The target was a bacterial four helix bundle protein: MESGFKELKVYILAYKLAMEIYNLSKSFPKEEKYALTDQIRRSSRSVCANIAEGYRKRLYPKHFVSKMSDSDCECSETLVWLDFSRDCEYLTSSKYQELCQQYSEVGRMLGFLINNPEKFAPRK

The starting design was a 74-residue minibinder: SEETRALQAELADNQGDYAKTQARLADMQAAFKAALARGISPETEQSFRDLIEKIKGRVRYYKAEIEEVQRKLS

Here is the predicted structure of the unmutated complex.
Amino acid sequence: MESGFKELKVYILAYKLAMEIYNLSKSFPKEEKYALTDQIRRSSRSVCANIAEGYRKRLYPKHFVSKMSDSDCECSETLVWLDFSRDCEYLTSSKYQELCQQYSEVGRMLGFLINNPEKFAPRK
Amino acid sequence: SEETRALQAELADNQGDYAKTQARLADMQAAFKAALARGISPETEQSFRDLIEKIKGRVRYYKAEIEEVQRKLS
Repeated sequence: MESGFKELKVYILAYKLAMEIYNLSKSFPKEEKYALTDQIRRSSRSVCANIAEGYRKRLYPKHFVSKMSDSDCECSETLVWLDFSRDCEYLTSSKYQELCQQYSEVGRMLGFLINNPEKFAPRK
Repeated sequence: SEETRALQAELADNQGDYAKTQARLADMQAAFKAALARGISPETEQSFRDLIEKIKGRVRYYKAEIEEVQRKLS
């Protein structure tokens, strides 16, 4: 019985975080609309998209690992944009730290998937 | 043959991902240059450098995959 990528803990957390970034970035200055706001929304959403794509390729462990590695890169890019958001004072230190801790958890879960692709291969 | 068709599809996928990742690397290098010119904290600079190195690793990975598949097709 396939549970689908939407039931993966890493996907659930990544999606929740992408929505939180969407909501928080509504208050970013209008000057950032096509800069930091666009950048952080794109990268945070790409974490989710790459997890979904990797899951669909789980019959092929190499492709699964590759897409999860791409998701990890997008997670790292999102952390860079969070650093900018803190440095530009668009986020409080408390919110910045909370988001970074949760994205670090996403990164740890992606690391597990990358190192254990056989645990996600379809049976038979 | 079915094996040849599968390898050709794998090659096309890797070539697409290679091109996307090269474009992303270029975009991030340009963003880093702009950020340095604007002035950023040492911590943000290091995060950017670490990201660029990670993307470079993905570029090398896709290049190696293309070469391996091409070898199997030859």

The site lay mainly on the target's helices. It ran from Lys62 and Lys67, through a polar, acidic stretch around Asp70 and Glu77, to a hydrophobic patch of Val80, Trp81 and Phe84 bordered by Asp83 and Asp87. The binder covered it with two helices and their connecting loop. All structures and effects were computed, not measured, with each effect inferred by comparing predicted interfaces.

In round 1, the R38I and R58H variant lost much of its predicted affinity. Binder Arg58, on helix 2, had formed a salt bridge with target Asp70 and hydrogen bonds with Ser66. Histidine still hydrogen-bonded to Asp70 but lost the bridge and the Ser66 bonds. Position 38 had no steady contact either way, so the loss of Arg58's reach and charge was the likelier cause.

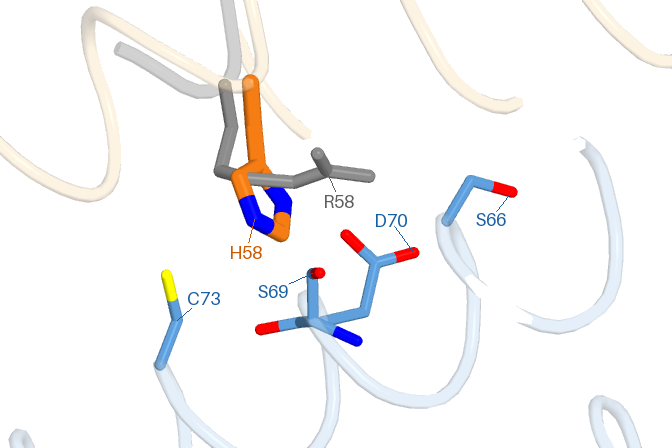
R58H near target Ser66, Ser69, Asp70 and Cys73, with the old side chain gray, the new one orange and target residues blue. Dashes in these pictures mark polar contacts in a single prediction; the description keeps to bonds found in a majority of the models.

In round 2, A26G and F32L were expected to leave affinity about intact. Neither helix 1 position engaged the target steadily before or after, and the starting design was retained.

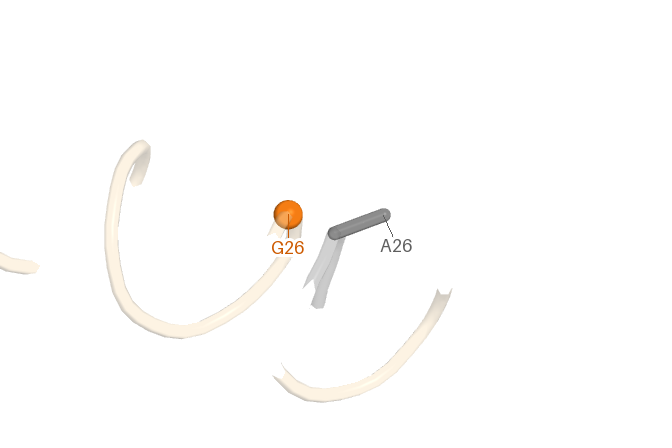
A26G, with no target residue close enough to draw.

Round 3 introduced D17L and E65K, and the predicted outcome was a steep decline in binding. Binder Asp17 on helix 1 and Glu65 on helix 2 had paired with target Lys67 and Lys62, respectively. Both salt bridges disappeared, and the new Lys65 put a positive charge beside Lys62. This end of the site appeared to want acidic partners, though the two effects were not separated.

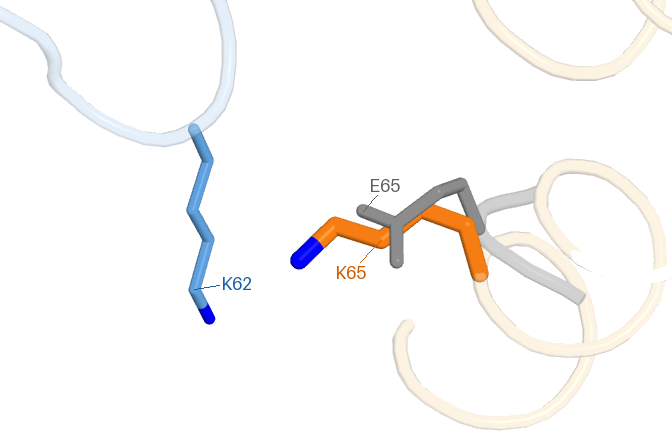
E65K beside target Lys62.

Following T44E in round 4, the complex showed severely impaired predicted binding. Binder Thr44, early in helix 2, had rested against target Asp83 and Phe84 and hydrogen-bonded to Asp87. Glutamate replaced that bond with a probably repulsive pairing of negative charges.

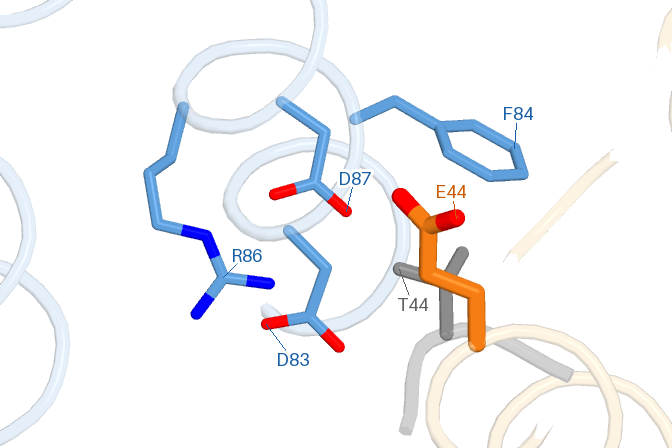
T44E among target Asp83, Phe84, Arg86 and Asp87.

In round 5, the E43D and Y61W variant gained predicted affinity and became the best design so far. On helix 2, binder Glu43 had only grazed target Asp83 and Arg86, whereas Asp43 formed a salt bridge with Arg86. Binder Trp61 kept tyrosine's contact with target Ser66 and extended its larger ring to Lys62. Either substitution could have supplied the gain.

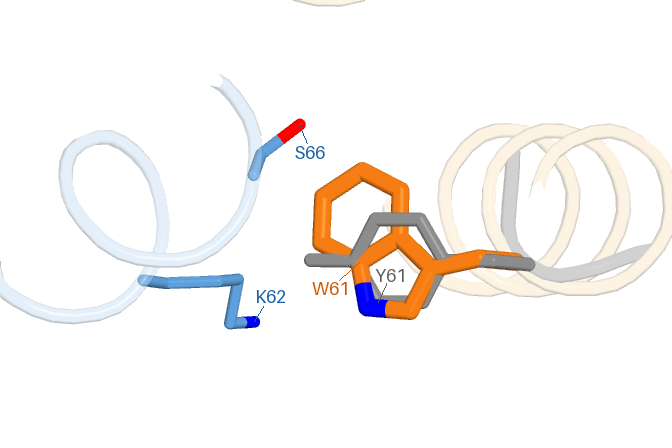
Y61W beside target Lys62 and Ser66.

In round 6, T21W and I55V were expected to raise affinity, and both were carried forward. Binder Thr21, on helix 1, had made no steady contact, but tryptophan reached target Asp70 and Cys73 and hydrogen-bonded to Asp70. Nearby, binder Arg24 lost its hold on Cys73. Position 55 only brushed Cys73 with either side chain, which pointed to the indole as the likelier contributor without isolating it.

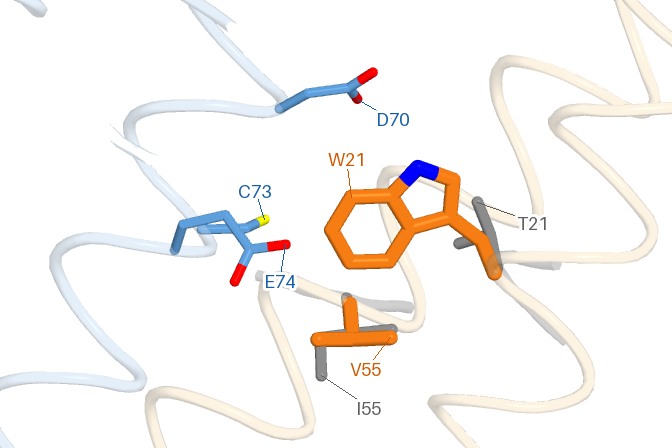
T21W and I55V near target Asp70, Cys73 and Glu74.

Round 7 brought Q8R, and the outcome for predicted binding was essentially no change. Neither side chain at this helix 1 position held a target contact, and the substitution was dropped.

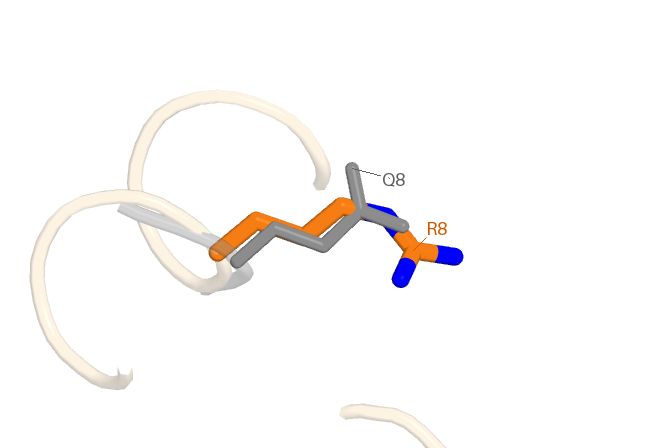
Q8R, with no target residue near enough to show.

Following L51Q in round 8, the complex showed improved predicted binding, making this the best design so far. In the middle of helix 2, glutamine preserved leucine's packing against target Ser76, Glu77 and Val80, and added hydrogen bonds to Ser76 and the Cys73 backbone. An amide seemed to suit this polar margin of the hydrophobic patch, even though binder Lys54 lost its own bond to Ser76.

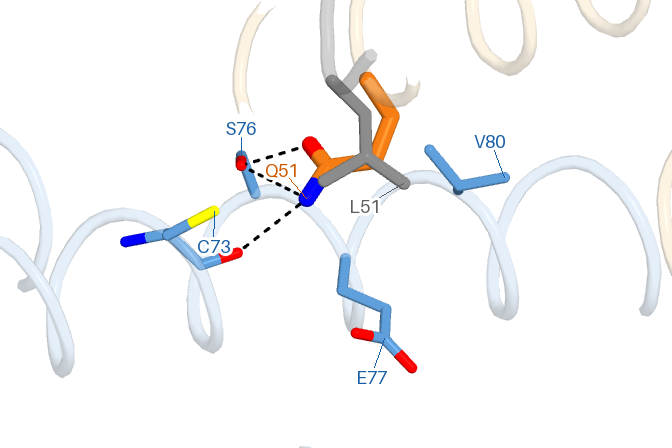
L51Q among target Cys73, Ser76, Glu77 and Val80.

In round 9, the T44Y and Q51T variant lost predicted affinity. Binder Tyr44 gave up threonine's hydrogen bonds to target Arg86 and Asp87 and its contact with Phe84. The shorter Thr51 still bonded to target Ser76 but no longer to the Cys73 backbone. Either loss could have explained the decline.

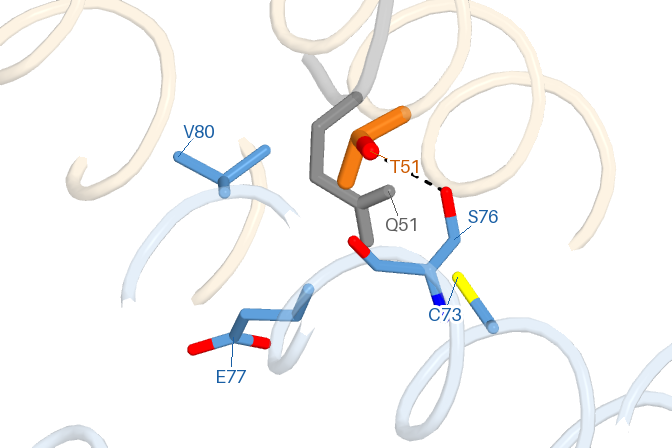
Q51T among target Cys73, Ser76, Glu77 and Val80.

In round 10, A35G and E68K were expected to leave affinity largely intact, and were not kept. Removing the methyl group of binder Ala35 loosened its contact with target Phe84, while binder position 68 lost only a glancing touch on target Lys62. Both contacts appeared peripheral.

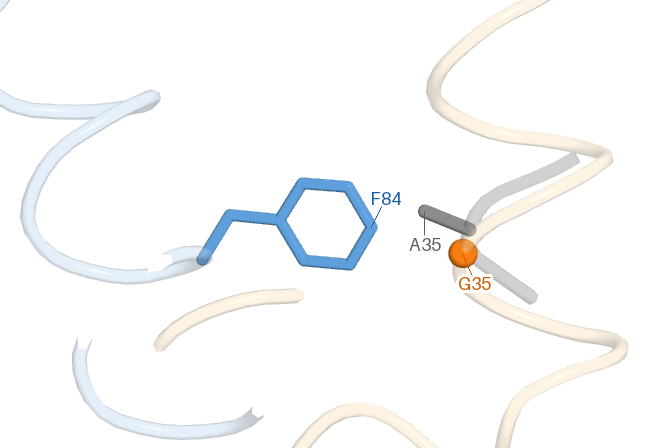
A35G beside target Phe84.

Round 11 made the substitution R24F, with no appreciable change in predicted binding. Binder Arg24 had originally bridged to target Glu74 and Glu77, but by now lay against the like-charged Arg42. Phenylalanine kept that packing without the charge, suggesting that the repulsion had cost little. Arginine stayed.

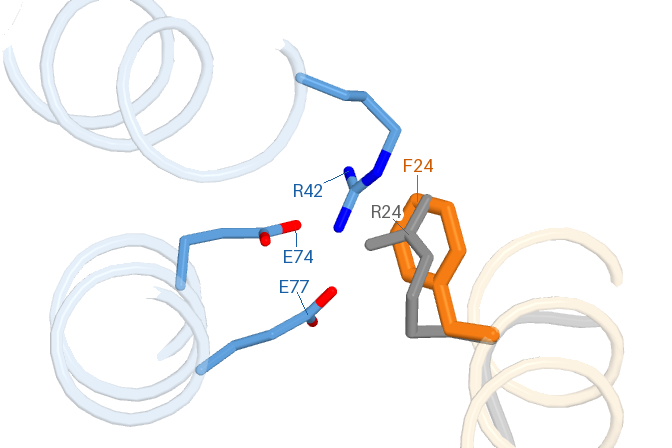
R24F near target Arg42, Glu74 and Glu77.

Following R24H and K54H in round 12, the complex showed about the same predicted binding. Binder His24 hydrogen-bonded to target Arg42 and Glu77. On helix 2, His54 traded lysine's salt bridge with target Asp72 for packing there and a hydrogen bond to Ser76. Gains and losses may have balanced, and neither substitution was adopted.

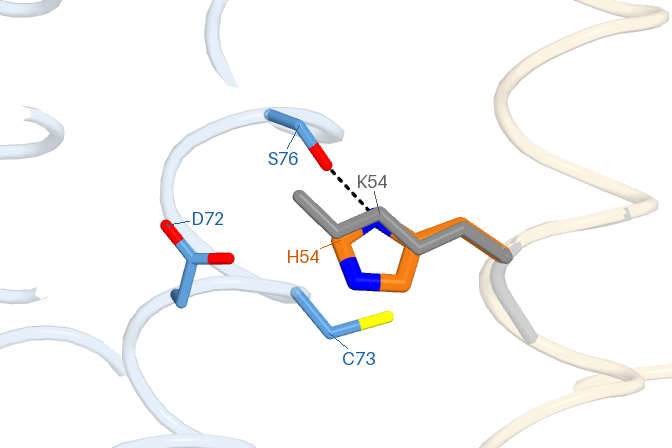
K54H near target Asp72, Cys73 and Ser76.

In round 13, the R24V and K54E variant suffered a large loss of predicted affinity. It could not be placed reliably on the target, so there were no new contacts to interpret. Binder Glu54 would plausibly have repelled target Asp72, lysine's former partner, but the short valine at 24 could also have contributed.

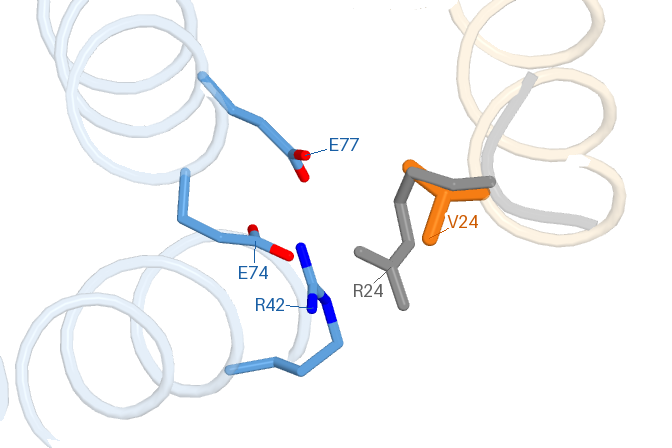
R24V laid onto the earlier design's pose, near target Arg42, Glu74 and Glu77.

In round 14, L36E and S47A were expected to leave affinity much as it was, and were set aside. Binder position 36 had no steady contact in either form. On helix 2, Ala47 lost serine's hydrogen bond to target Asp83, which therefore seemed dispensable.

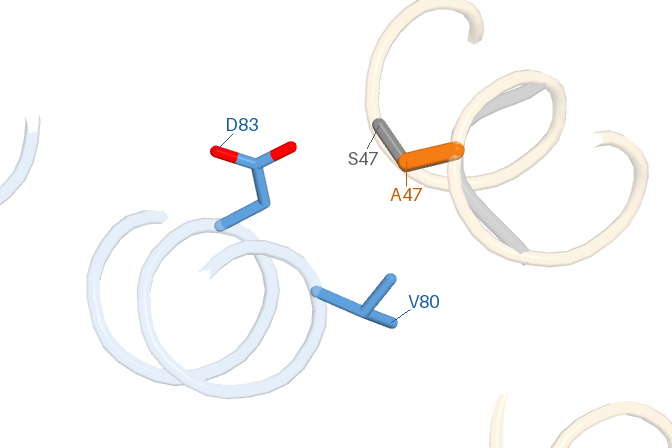
S47A near target Val80 and Asp83.

Round 15 introduced A35M and Q51Y, and the predicted outcome was a decline in binding. Binder Met35 touched target Phe84 as alanine had. Binder Tyr51 hydrogen-bonded to target Glu77 instead of Ser76 and the Cys73 backbone, while helix 1 lost contacts with target Arg42, Glu77 and Trp81. The lost bonds or the bulk of either new side chain may have been responsible.

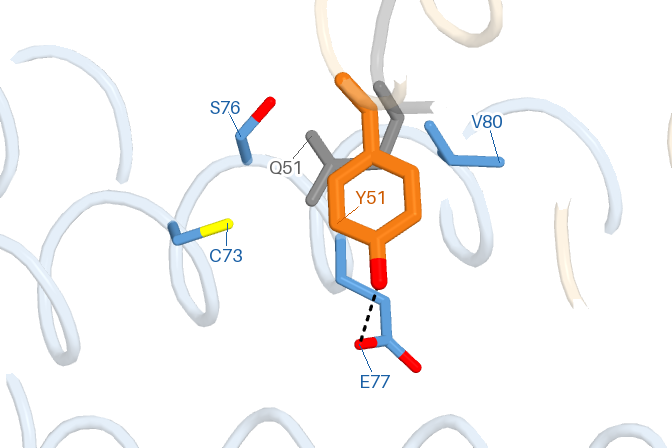
Q51Y among target Cys73, Ser76, Glu77 and Val80.

Following F48N and R58H in round 16, the complex showed impaired predicted binding. Binder Phe48, on helix 2, had covered target Val80 and Trp81, whereas the small, polar asparagine met only Phe84. Binder His58 again lacked the salt bridge to target Asp70 and the bonds to Ser66. Both losses were plausible causes, and R58H was never tried alone.

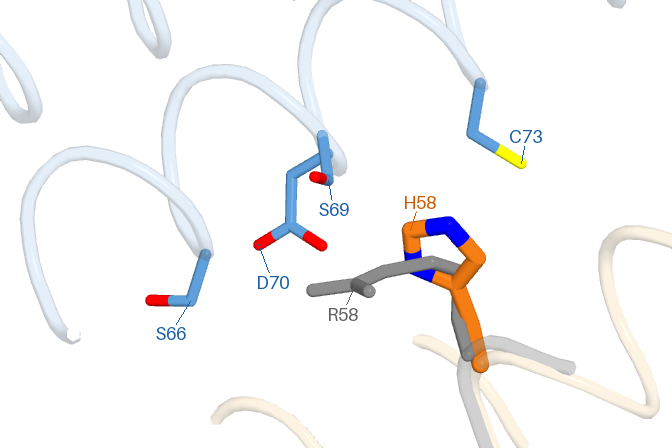
R58H near target Ser66, Ser69, Asp70 and Cys73.

The best design overall came from round 8, carried T21W, E43D, L51Q, I55V and Y61W, and was predicted to bind far better than the start: SEETRALQAELADNQGDYAKWQARLADMQAAFKAALARGISPDTEQSFRDQIEKVKGRVRWYKAEIEEVQRKLS

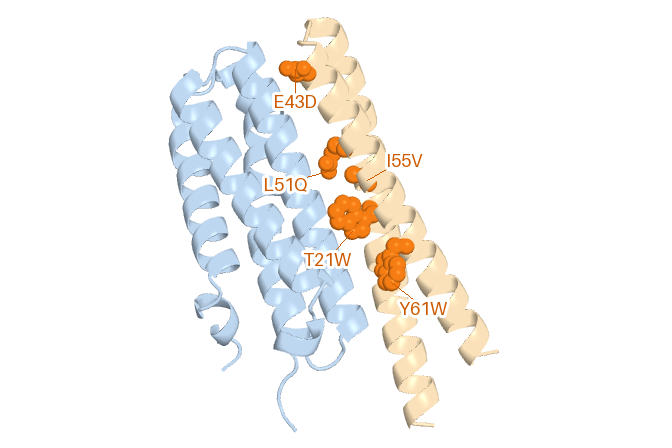
The whole final complex, with the target pale blue, the binder pale orange and side chains that differ from the start as orange spheres.

The predictions favored a binder that met the target's polar middle with side chains able both to pack and to donate hydrogen bonds: Arg58 and Trp21 at target Asp70, and Gln51 at target Ser76 and the Cys73 backbone. Of the adopted substitutions, only L51Q was tested alone. Near the target's lysines, the favored binder offered acidic Asp17 and Glu65 and a broad aromatic ring at 61. At the hydrophobic patch it offered nonpolar Phe48, with the small hydroxyl-bearing Thr44 at the acidic rim.

Binder position 24 accepted phenylalanine or histidine, and positions without steady contacts generally offered little to gain. The predictions disfavored variants that put like charges against the target at binder positions 44, 54 or 65, replaced Arg58 with histidine, made 48 small and polar, or exchanged Gln51 for a shorter or bulkier side chain.